# Meeting an acidic surface on a SufE family protein

How can a small protein grip a surface crowded with carboxylates? Water already solvates those groups well, so a binder that covers them has to repay the cost of displacing it. That was the problem posed by this target, a SufE family protein from Micrococcales, where glutamates and aspartates lay among small patches of leucine, methionine and alanine.

The target sequence was: MSTPPPADVALPSALAELAEDFLALPAAQRLEMLVEMGASVEDVPERYTSDLTTMERVVECQSPVYVAVEVEDQSPHTVTLHVVAPQEAPTTRGFAGVLSEGLAGCTAEQVLALPHDLPTRLGLHDLVSPLRTAGMASMQGRVQRQVLERLEALGVAPAREHRSSDGGTDAGTGADADAERA

The starting design was a helical minibinder of 93 residues: NEKKRKKVKEHMATADVQYILVNEWLAEAKKREFDEEKKVKFAELLETIKQFKAAYFLARALVKAGELNLNELFKEIARLFRKIRRLSIYLLQ

The two are predicted to dock like this:
């Protein structure tokens, strides 16, 4: 049973293209493509590598993953995503690559509107463990939360209210305490 | 620096393999007869391969010239390759 996407939610064009690319592949090759997407994760600027406390640890990931977003002060508030993800966690690093490439050039509003079933839309949900999908959801959620915090600091209200139960909490599954070490 | 040179070399090696695969898929697609819907996709395949080869040969020239700031070009090559693979799967299934 596939879960239909929420009404009025379309993926940004780069992310939609990635979804098409994943879904065109047989399931076995989707994991290979996911690992390949890790190459899209660029080194973060030195301001972050000198002090990782300036980044947020994604504690739900078994491996040491950190995220930081930057949001332009001026409309349309383009988002830059910085991720640190280790080579020894190739599927987690791959998903960071999907976000890095898929969200490139996106506005804050587009990032906040991302659906929470992205692993399903990429055809990955049944190919990775529940702990891996929880880590992916948490990575996305922390990115979205940082974007929201930056908009609030700028005095900008989000263009749309988020009333979806899917967007309630990352802890809605109860999986955070169950995350295993990679 | 050594880290950047190694990364450029790895990306270029990946693109070299992609170039070979793209040519193999094109050769197979040219052997087929397509209905009207697939003819539109085949035209799209040809245009995308043209873009891929332009980016690929640009990357080869820049790597040979010692350029190290090629991340955006290699990302574009990879994006074009993924689209070519998707179109080829559809056309050759």
């Amino acid at each position: 049973m596939s879960t239909p996407p929420p009404a009025d939610v379309a993926l940004p064009s780069a992310l939609a293209e990635l979804a098409e690319d994943f879904l065109a592949l047989p399931a076995a090759q989707r994991l290979e493509m996911l690992v390949e997407m890790g190459a899209s994760v660029e080194d973060v600027p030195e301001r972050y590598t000198s002090d990782l406390t300036t980044m947020e640890r994604v504690v739900e990931c078994q491996s040491p993953v950190y995220v930081a977003v930057e949001v332009e002060d001026q409309s349309p508030h383009t988002v830059t995503l910085h991720v640190v993800a280790p080579q020894e966690a190739p599927t987690t690093r791959g998903f960071a690559g999907v976000l890095s490439e898929g969200l490139a050039g996106c506005t804050a509003e587009q990032v906040l509107a991302l659906p929470h079933d992205l692993p399903t839309r990429l055809g990955l949900h049944d190919l990775v463990s529940p702990l891996r999908t929880a880590g992916m959801a948490s990575m996305q959620g922390r990115v979205q939360r940082q974007v929201l915090e930056r908009l609030e600091a700028l005095g900008v209200a989000p263009a749309r209210e988020h009333r979806s139960s899917d967007g309630g909490t990352d802890a809605g599954t109860g999986a955070d305490a169950d995350a295993e070490r990679a | 620096n050594e880290k950047k040179r190694k990364k450029v070399k790895e990306h270029m090696a990946t693109a070299d393999v992609q170039y070979i695969l793209v040519n193999e898929w094109l050769a197979e697609a040219k052997k087929r007869e397509f209905d009207e819907e697939k003819k539109v996709k085949f035209a799209e395949l040809l245009e995308t391969i043209k873009q891929f080869k332009a980016a690929y040969f640009l990357a080869r020239a820049l790597v040979k010239a010692g350029e190290l700031n090629l991340n955006e070009l290699f990302k574009e090559i990879a994006r074009l390759f993924r689209k070519i693979r998707r179109l080829s799967i559809y056309l050759l299934q």

Every structure and every verdict on binding here came from computation, and none from experiment. Each step edited the working design, meaning the best one so far, and was judged against it.

## Helix 3 and the acidic helix opposite

Step 1, K3G+R79K+K83I, was predicted to be severely damaging. In the starting binder, K3 on helix 1 formed a salt bridge with target D43. On helix 3, R79 lay against target E17 and paired with its charge, while K83 only grazed target E17 and D21. The variant could not be placed reliably on the target, and the blame could not be divided among its edits.

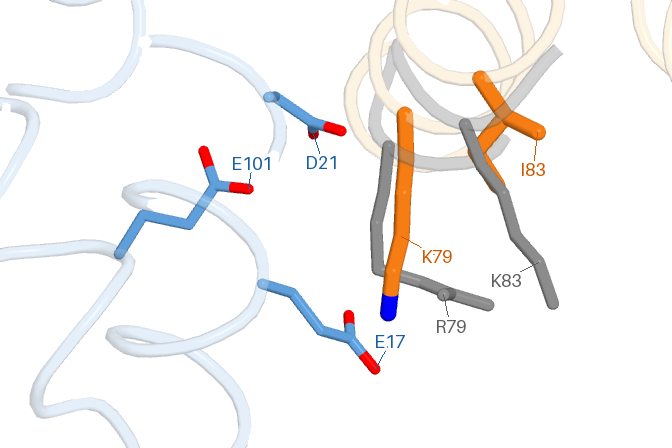
R79K and K83I are shown near target E17, D21 and E101, with old side chains in gray, new ones in orange and target residues in blue. In every panel, a dashed line is a polar contact in that particular model; some don't hold up in repeat predictions, and the text doesn't count them.

Step 2, K83F, was expected to hurt. The phenylalanine brushed target D21 much as the lysine had, but no longer reached E17, and binder R86 lost its salt bridge to that same glutamate. Even with little direct contact, a positive charge may have suited this acidic neighbourhood better than an aromatic ring.

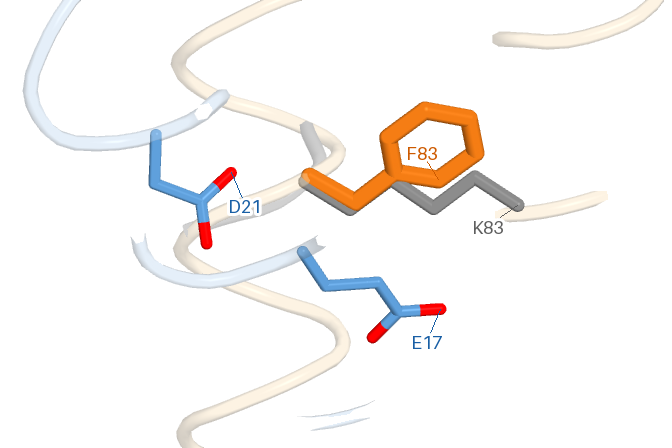
K83F is shown beside target E17 and D21.

In step 3, R86Q was predicted to be very harmful. This helix 3 arginine had made salt bridges with target E17, E20 and D21 while resting against E20 and A24. With glutamine, no dependable binding arrangement emerged. Glutamine can donate hydrogen bonds, but it is shorter and neutral, so polarity alone was apparently too little for this cluster of acids.

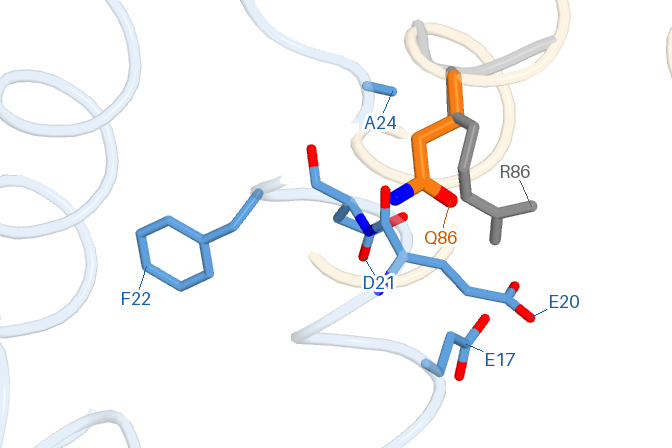
R86Q is overlaid on the earlier design's pose, with target E17, E20, D21, F22 and A24.

Step 4, R82M+I89Y, was expected to hurt badly. Binder R82 had done double duty, packing against target L18, D21 and M33 and forming salt bridges with D21 and E101. Further along helix 3, I89 only skimmed target A24 and L25. The modelled complex became uncertain. Methionine offers a flexible nonpolar chain without the charge, a plausible cause, although the bulkier tyrosine could also have contributed.

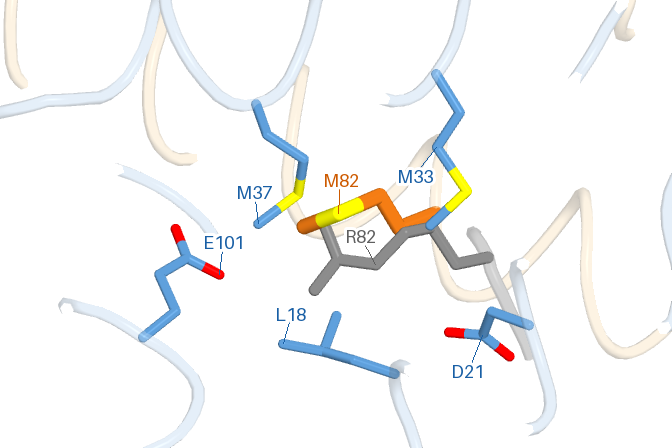
R82M is shown among target L18, D21, M33, M37 and E101.

## Helices 1 and 3 across the site

Step 5, A13I, was predicted to be harmless but brought no gain, so it was not kept. Neither side chain at this helix 1 position held a contact with the target. Elsewhere, binder K75 settled against target S40, and binder K3 lost its salt bridge to target D43. Either those changes offset each other or neither mattered much.

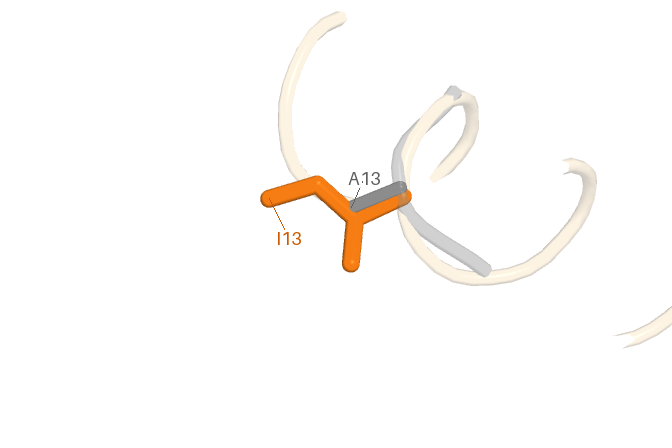
A13I is shown with no target residue near enough to draw.

R79M, in step 6, was predicted to be highly damaging. The arginine had both packed against target E17 and formed a salt bridge with it, and with methionine the binder had no convincing placement. Since methionine could in principle supply packing, the charged group was probably what counted. The starting sequence remained the working design.

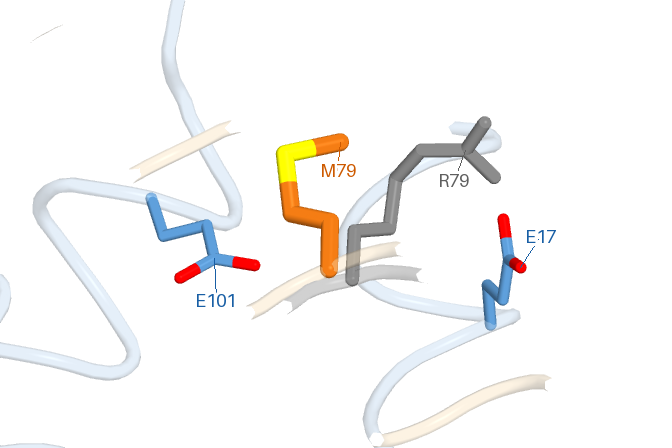
R79M is shown with target E17 and E101.

Step 7, K3H+E72K, was predicted to be advantageous, and it became the working design. On helix 1, histidine replaced the lysine's salt bridge to target D43 with a hydrogen bond. On helix 3, E72 had held a negative charge close to E42 in a target loop, whereas K72 made no lasting contact. Nearby, binder K75 gained packing against target S40 and a hydrogen bond to its backbone. Relief of charge repulsion was a reasonable explanation, but neither edit was tested alone.

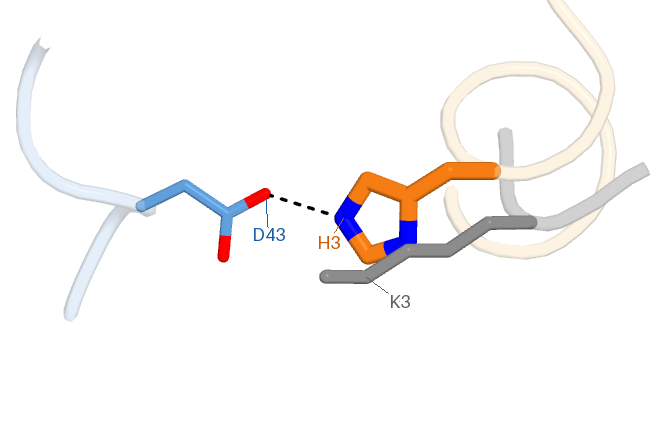
K3H is shown next to target D43.

## The middle and far end of helix 3

Step 8, R79S+R82K+I89V, was expected to hurt greatly. In the working design, binder R79 still paired with target E17, binder R82 now reached target M37 as well as its earlier partners, and binder I89 lightly touched target A24 and L25. The edits shortened all three side chains and removed a charge, leaving no trustworthy complex in which to separate their effects.

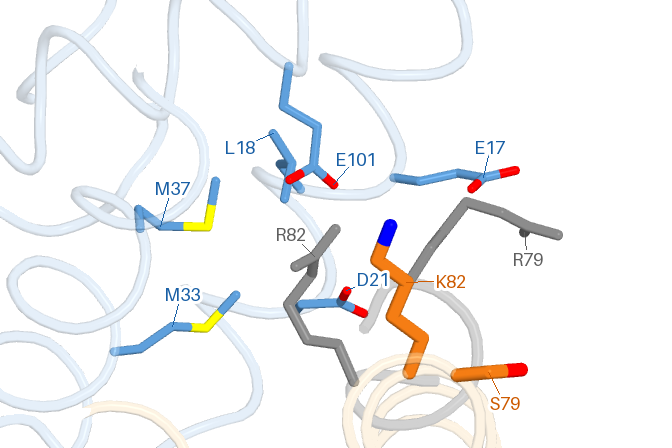
R82K and R79S are shown with target E17, L18, D21, M33, M37 and E101.

Step 9 made R82K alone, and it was predicted to be severely harmful. Arginine had bridged target D21 and E101 while lying against L18, M33 and M37. Lysine kept the positive charge, yet the binder no longer docked with any certainty. Shape therefore seemed to matter too: arginine's flat guanidinium group reaches further, donates hydrogen bonds in several directions and can lie against nonpolar side chains in a way that lysine's compact ammonium group cannot.

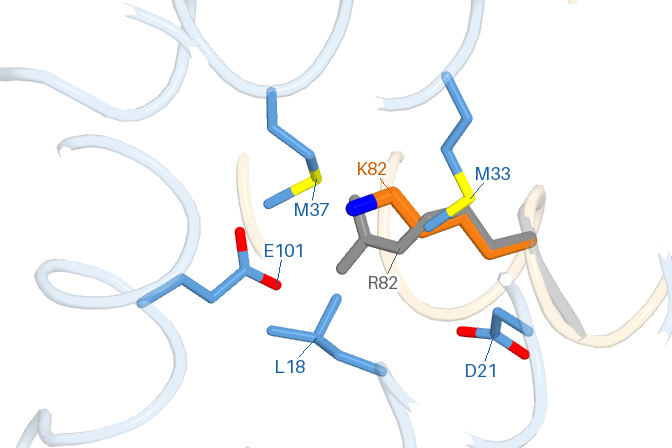
R82K is overlaid on the earlier design's pose, among target L18, D21, M33, M37 and E101.

In step 10, H3N+K83S+R86L was predicted to be very damaging. Binder H3 had hydrogen-bonded to target D43, binder K83 had sat at the fringe of target E17 and D21, and binder R86 had paired with target E20 and D21. The variant's position on the target was unresolved. Leucine cannot answer a carboxylate, and step 3 made the loss of R86 the leading suspect, without clearing the other edits.

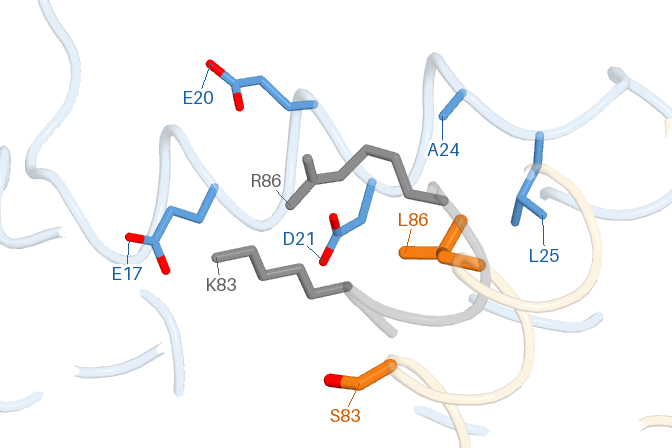
R86L and K83S are shown facing target E17, E20, D21, A24 and L25.

Step 11, R85K+I89E, was expected to hurt a great deal. Near the end of helix 3, R85 had rested on L25 in a target loop, with I89 just touching target A24 and L25. No reliable complex was found after the change. Lysine may have covered the leucine less well, or the new glutamate may have been unwelcome beside a nonpolar patch on an already acidic surface.

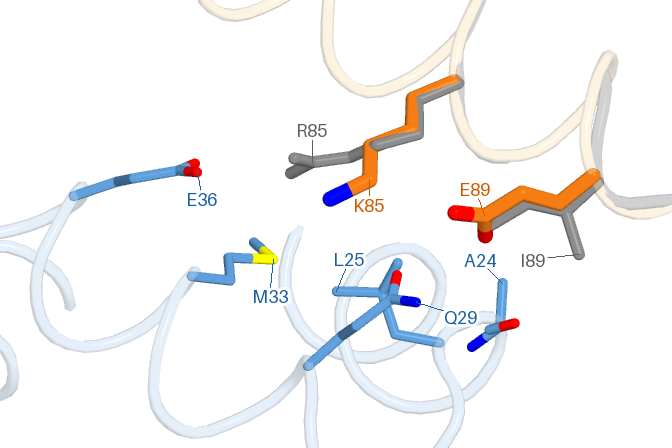
R85K and I89E are overlaid on the earlier design's pose, with target A24, L25, Q29, M33 and E36.

## Helix 2, the target's loops and its acidic cluster

L58K, in step 12, was expected to help, and it joined K3H+E72K in the working design. This helix 2 position had no persistent contact with the target as either leucine or lysine, although binder I89 now packed against target L25. Extra positive charge or a small adjustment of the helices might have been responsible, but the contacts did not establish a cause.

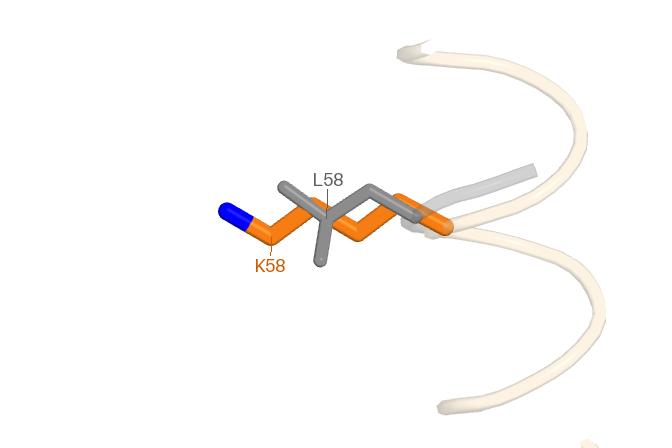
L58K is shown with no target residue within drawing range.

Step 13, K7S+H11I+K75N, was predicted to be strongly damaging. On helix 1, K7 had sat near the like charge of target R93 and H11 had grazed target A39, and neither replacement held a contact. On helix 3, K75 had packed against target S40 and E42, hydrogen-bonded to the S40 backbone and formed a salt bridge with E42. The shorter, neutral asparagine managed only a hydrogen bond to E42.

Other contacts disappeared too: binder H3 with target D43, binder R82 with target L18, and a salt bridge from binder R85 to target E36. Losing the lysine's reach and charge at position 75 was a likely cause, though that edit was never isolated.

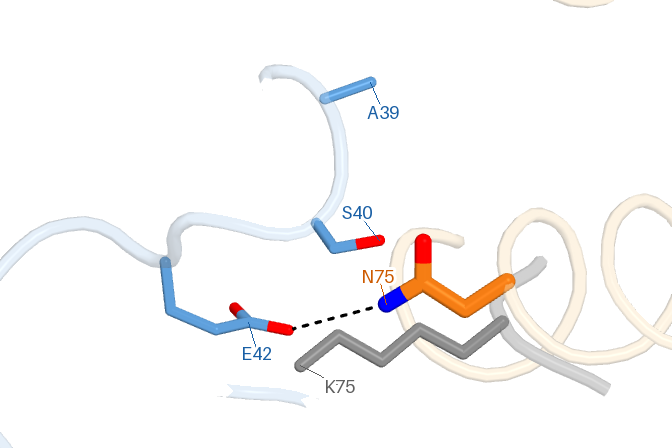
K75N is shown beside target A39, S40 and E42.

Step 14, K7E+K75R+R86Y, was predicted to be very harmful. In principle, glutamate at binder position 7 could have turned repulsion from target R93 into attraction, and arginine at 75 preserved the charge facing target E42. Tyrosine at 86, however, removed the charge that had paired with target E17, E20 and D21. That loss may have dominated, but the model gave no credible arrangement in which to check.

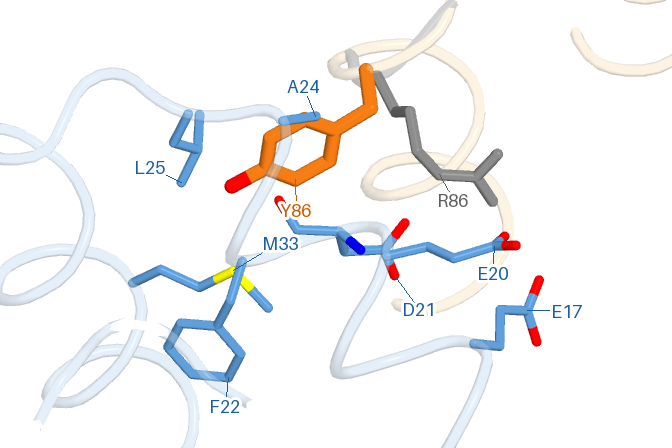
R86Y is overlaid on the earlier design's pose, near target residues including E17, E20, D21 and A24.

In step 15, R86M was expected to hurt severely. Methionine might have imitated the arginine's packing against target E20 and A24, but not its salt bridges to the acidic cluster, and the binder's placement again became doubtful. A polar and a nonpolar replacement had now each fared badly alone, pointing to a need for positive charge here.

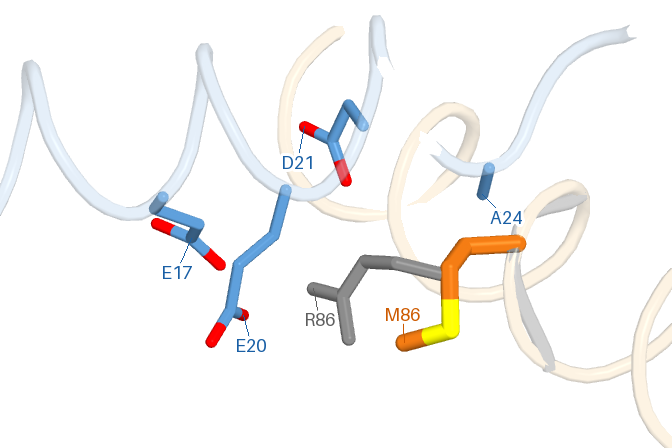
R86M is overlaid on the earlier design's pose, with target E17, E20, D21 and A24.

## In and around the helix 3 contact face

Step 16, Q18N+A78G+Q93K, was predicted to be helpful, and all three edits were carried forward. They lay on the binder's helix 1, helix 3 and C-terminal tail respectively, and none of these positions engaged the target steadily before or after. The contacts did not explain the gain.

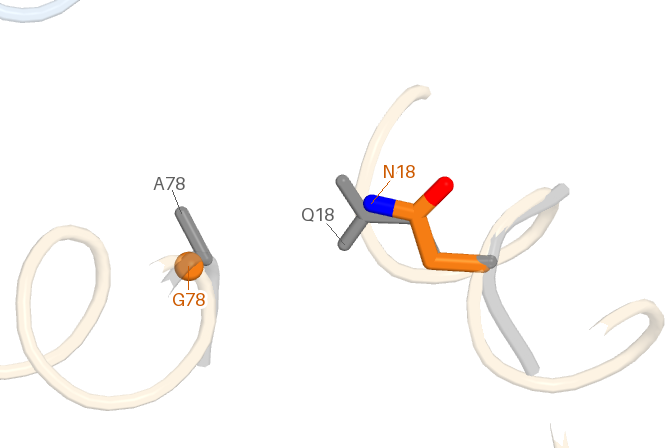
Q18N and A78G are shown with no target residue close enough to include.

Step 17, R79K+R82L+R86K, was predicted to be damaging, and the binder shifted on the target. Binder position 79 left target E17 to pack against A39 and pair with E42. Leucine at 82 kept only target M37 of the arginine's former partners. Lysine at 86 left the acidic cluster for packing against target M33 and a salt bridge with E101.

Binder F81 gained packing against target E36, and binder K75 hydrogen-bonded to the backbone of target V41 but approached the positive R93. Helix 1 lost its contacts with target D43 and A39. The alternative fit may explain why the predicted harm was smaller than for several single arginine edits.

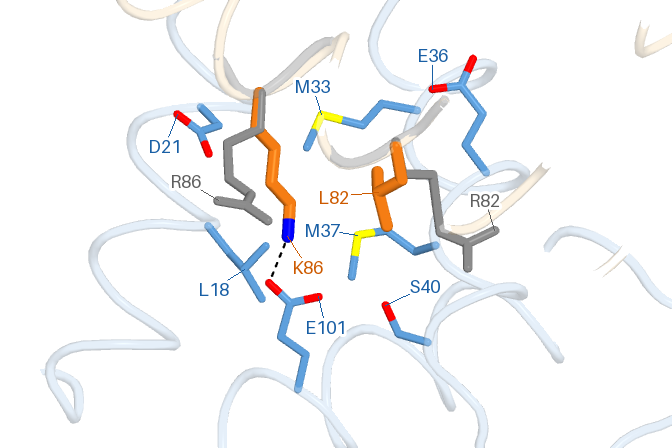
R82L and R86K are shown with the old binder laid onto the new pose, among target L18, D21, M33, E36, M37, S40 and E101.

Step 18, K30Q+Y90F, was predicted to be tolerated, with no real advantage, and was not kept. Binder position 30 on helix 1 lost a charge and position 90 on helix 3 lost a hydroxyl, but neither had a stable target contact in either form.

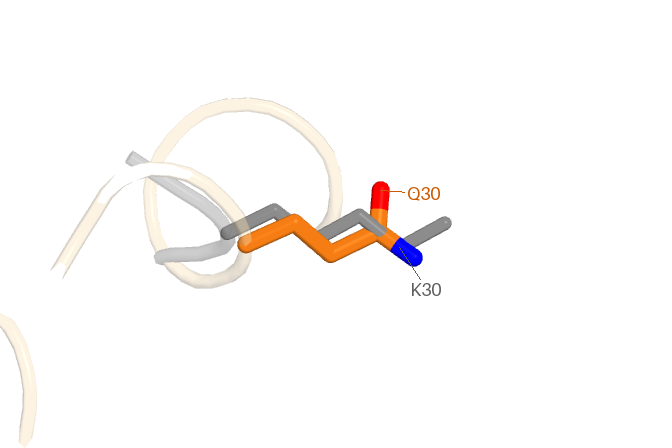
K30Q is shown without target residues, as none lay close enough.

## The whole interface

The best design overall came from step 16. It carried K3H+Q18N+L58K+E72K+A78G+Q93K, had a confidently modelled interface and was predicted to be far better than the start.

Its sequence was: NEHKRKKVKEHMATADVNYILVNEWLAEAKKREFDEEKKVKFAELLETIKQFKAAYFKARALVKAGELNLNKLFKEIGRLFRKIRRLSIYLLK

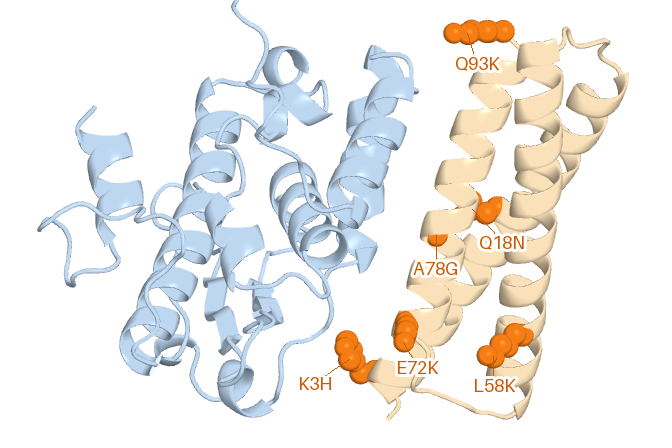
The final complex is shown with the target in pale blue, the binder in pale orange and side chains that differ from the start as orange spheres.

What did this target want? The predictions favored a row of arginines on the binder's helix 3: R79 against target E17, R82 bridging target D21 and E101 over L18, M33 and M37, and R86 facing target E17, E20 and D21. At one end, they favored the long, positive K75 against target S40 and E42, with helix 1 nearby offering H3 and K7 to target D43 and H11 to target A39. At the other, binder R85 and the nonpolar I89 covered target L25, with R85 also pairing with target E36. The evidence for these flanking positions came only from contacts and combined edits.

The predictions disfavored neutral side chains at binder positions 79 and 86, even lysine at 82, and phenylalanine at 83. Acidic residues at 72 and 89 also looked worth avoiding, though less certainly. Every predicted gain left the arginine row intact and changed the binder around it.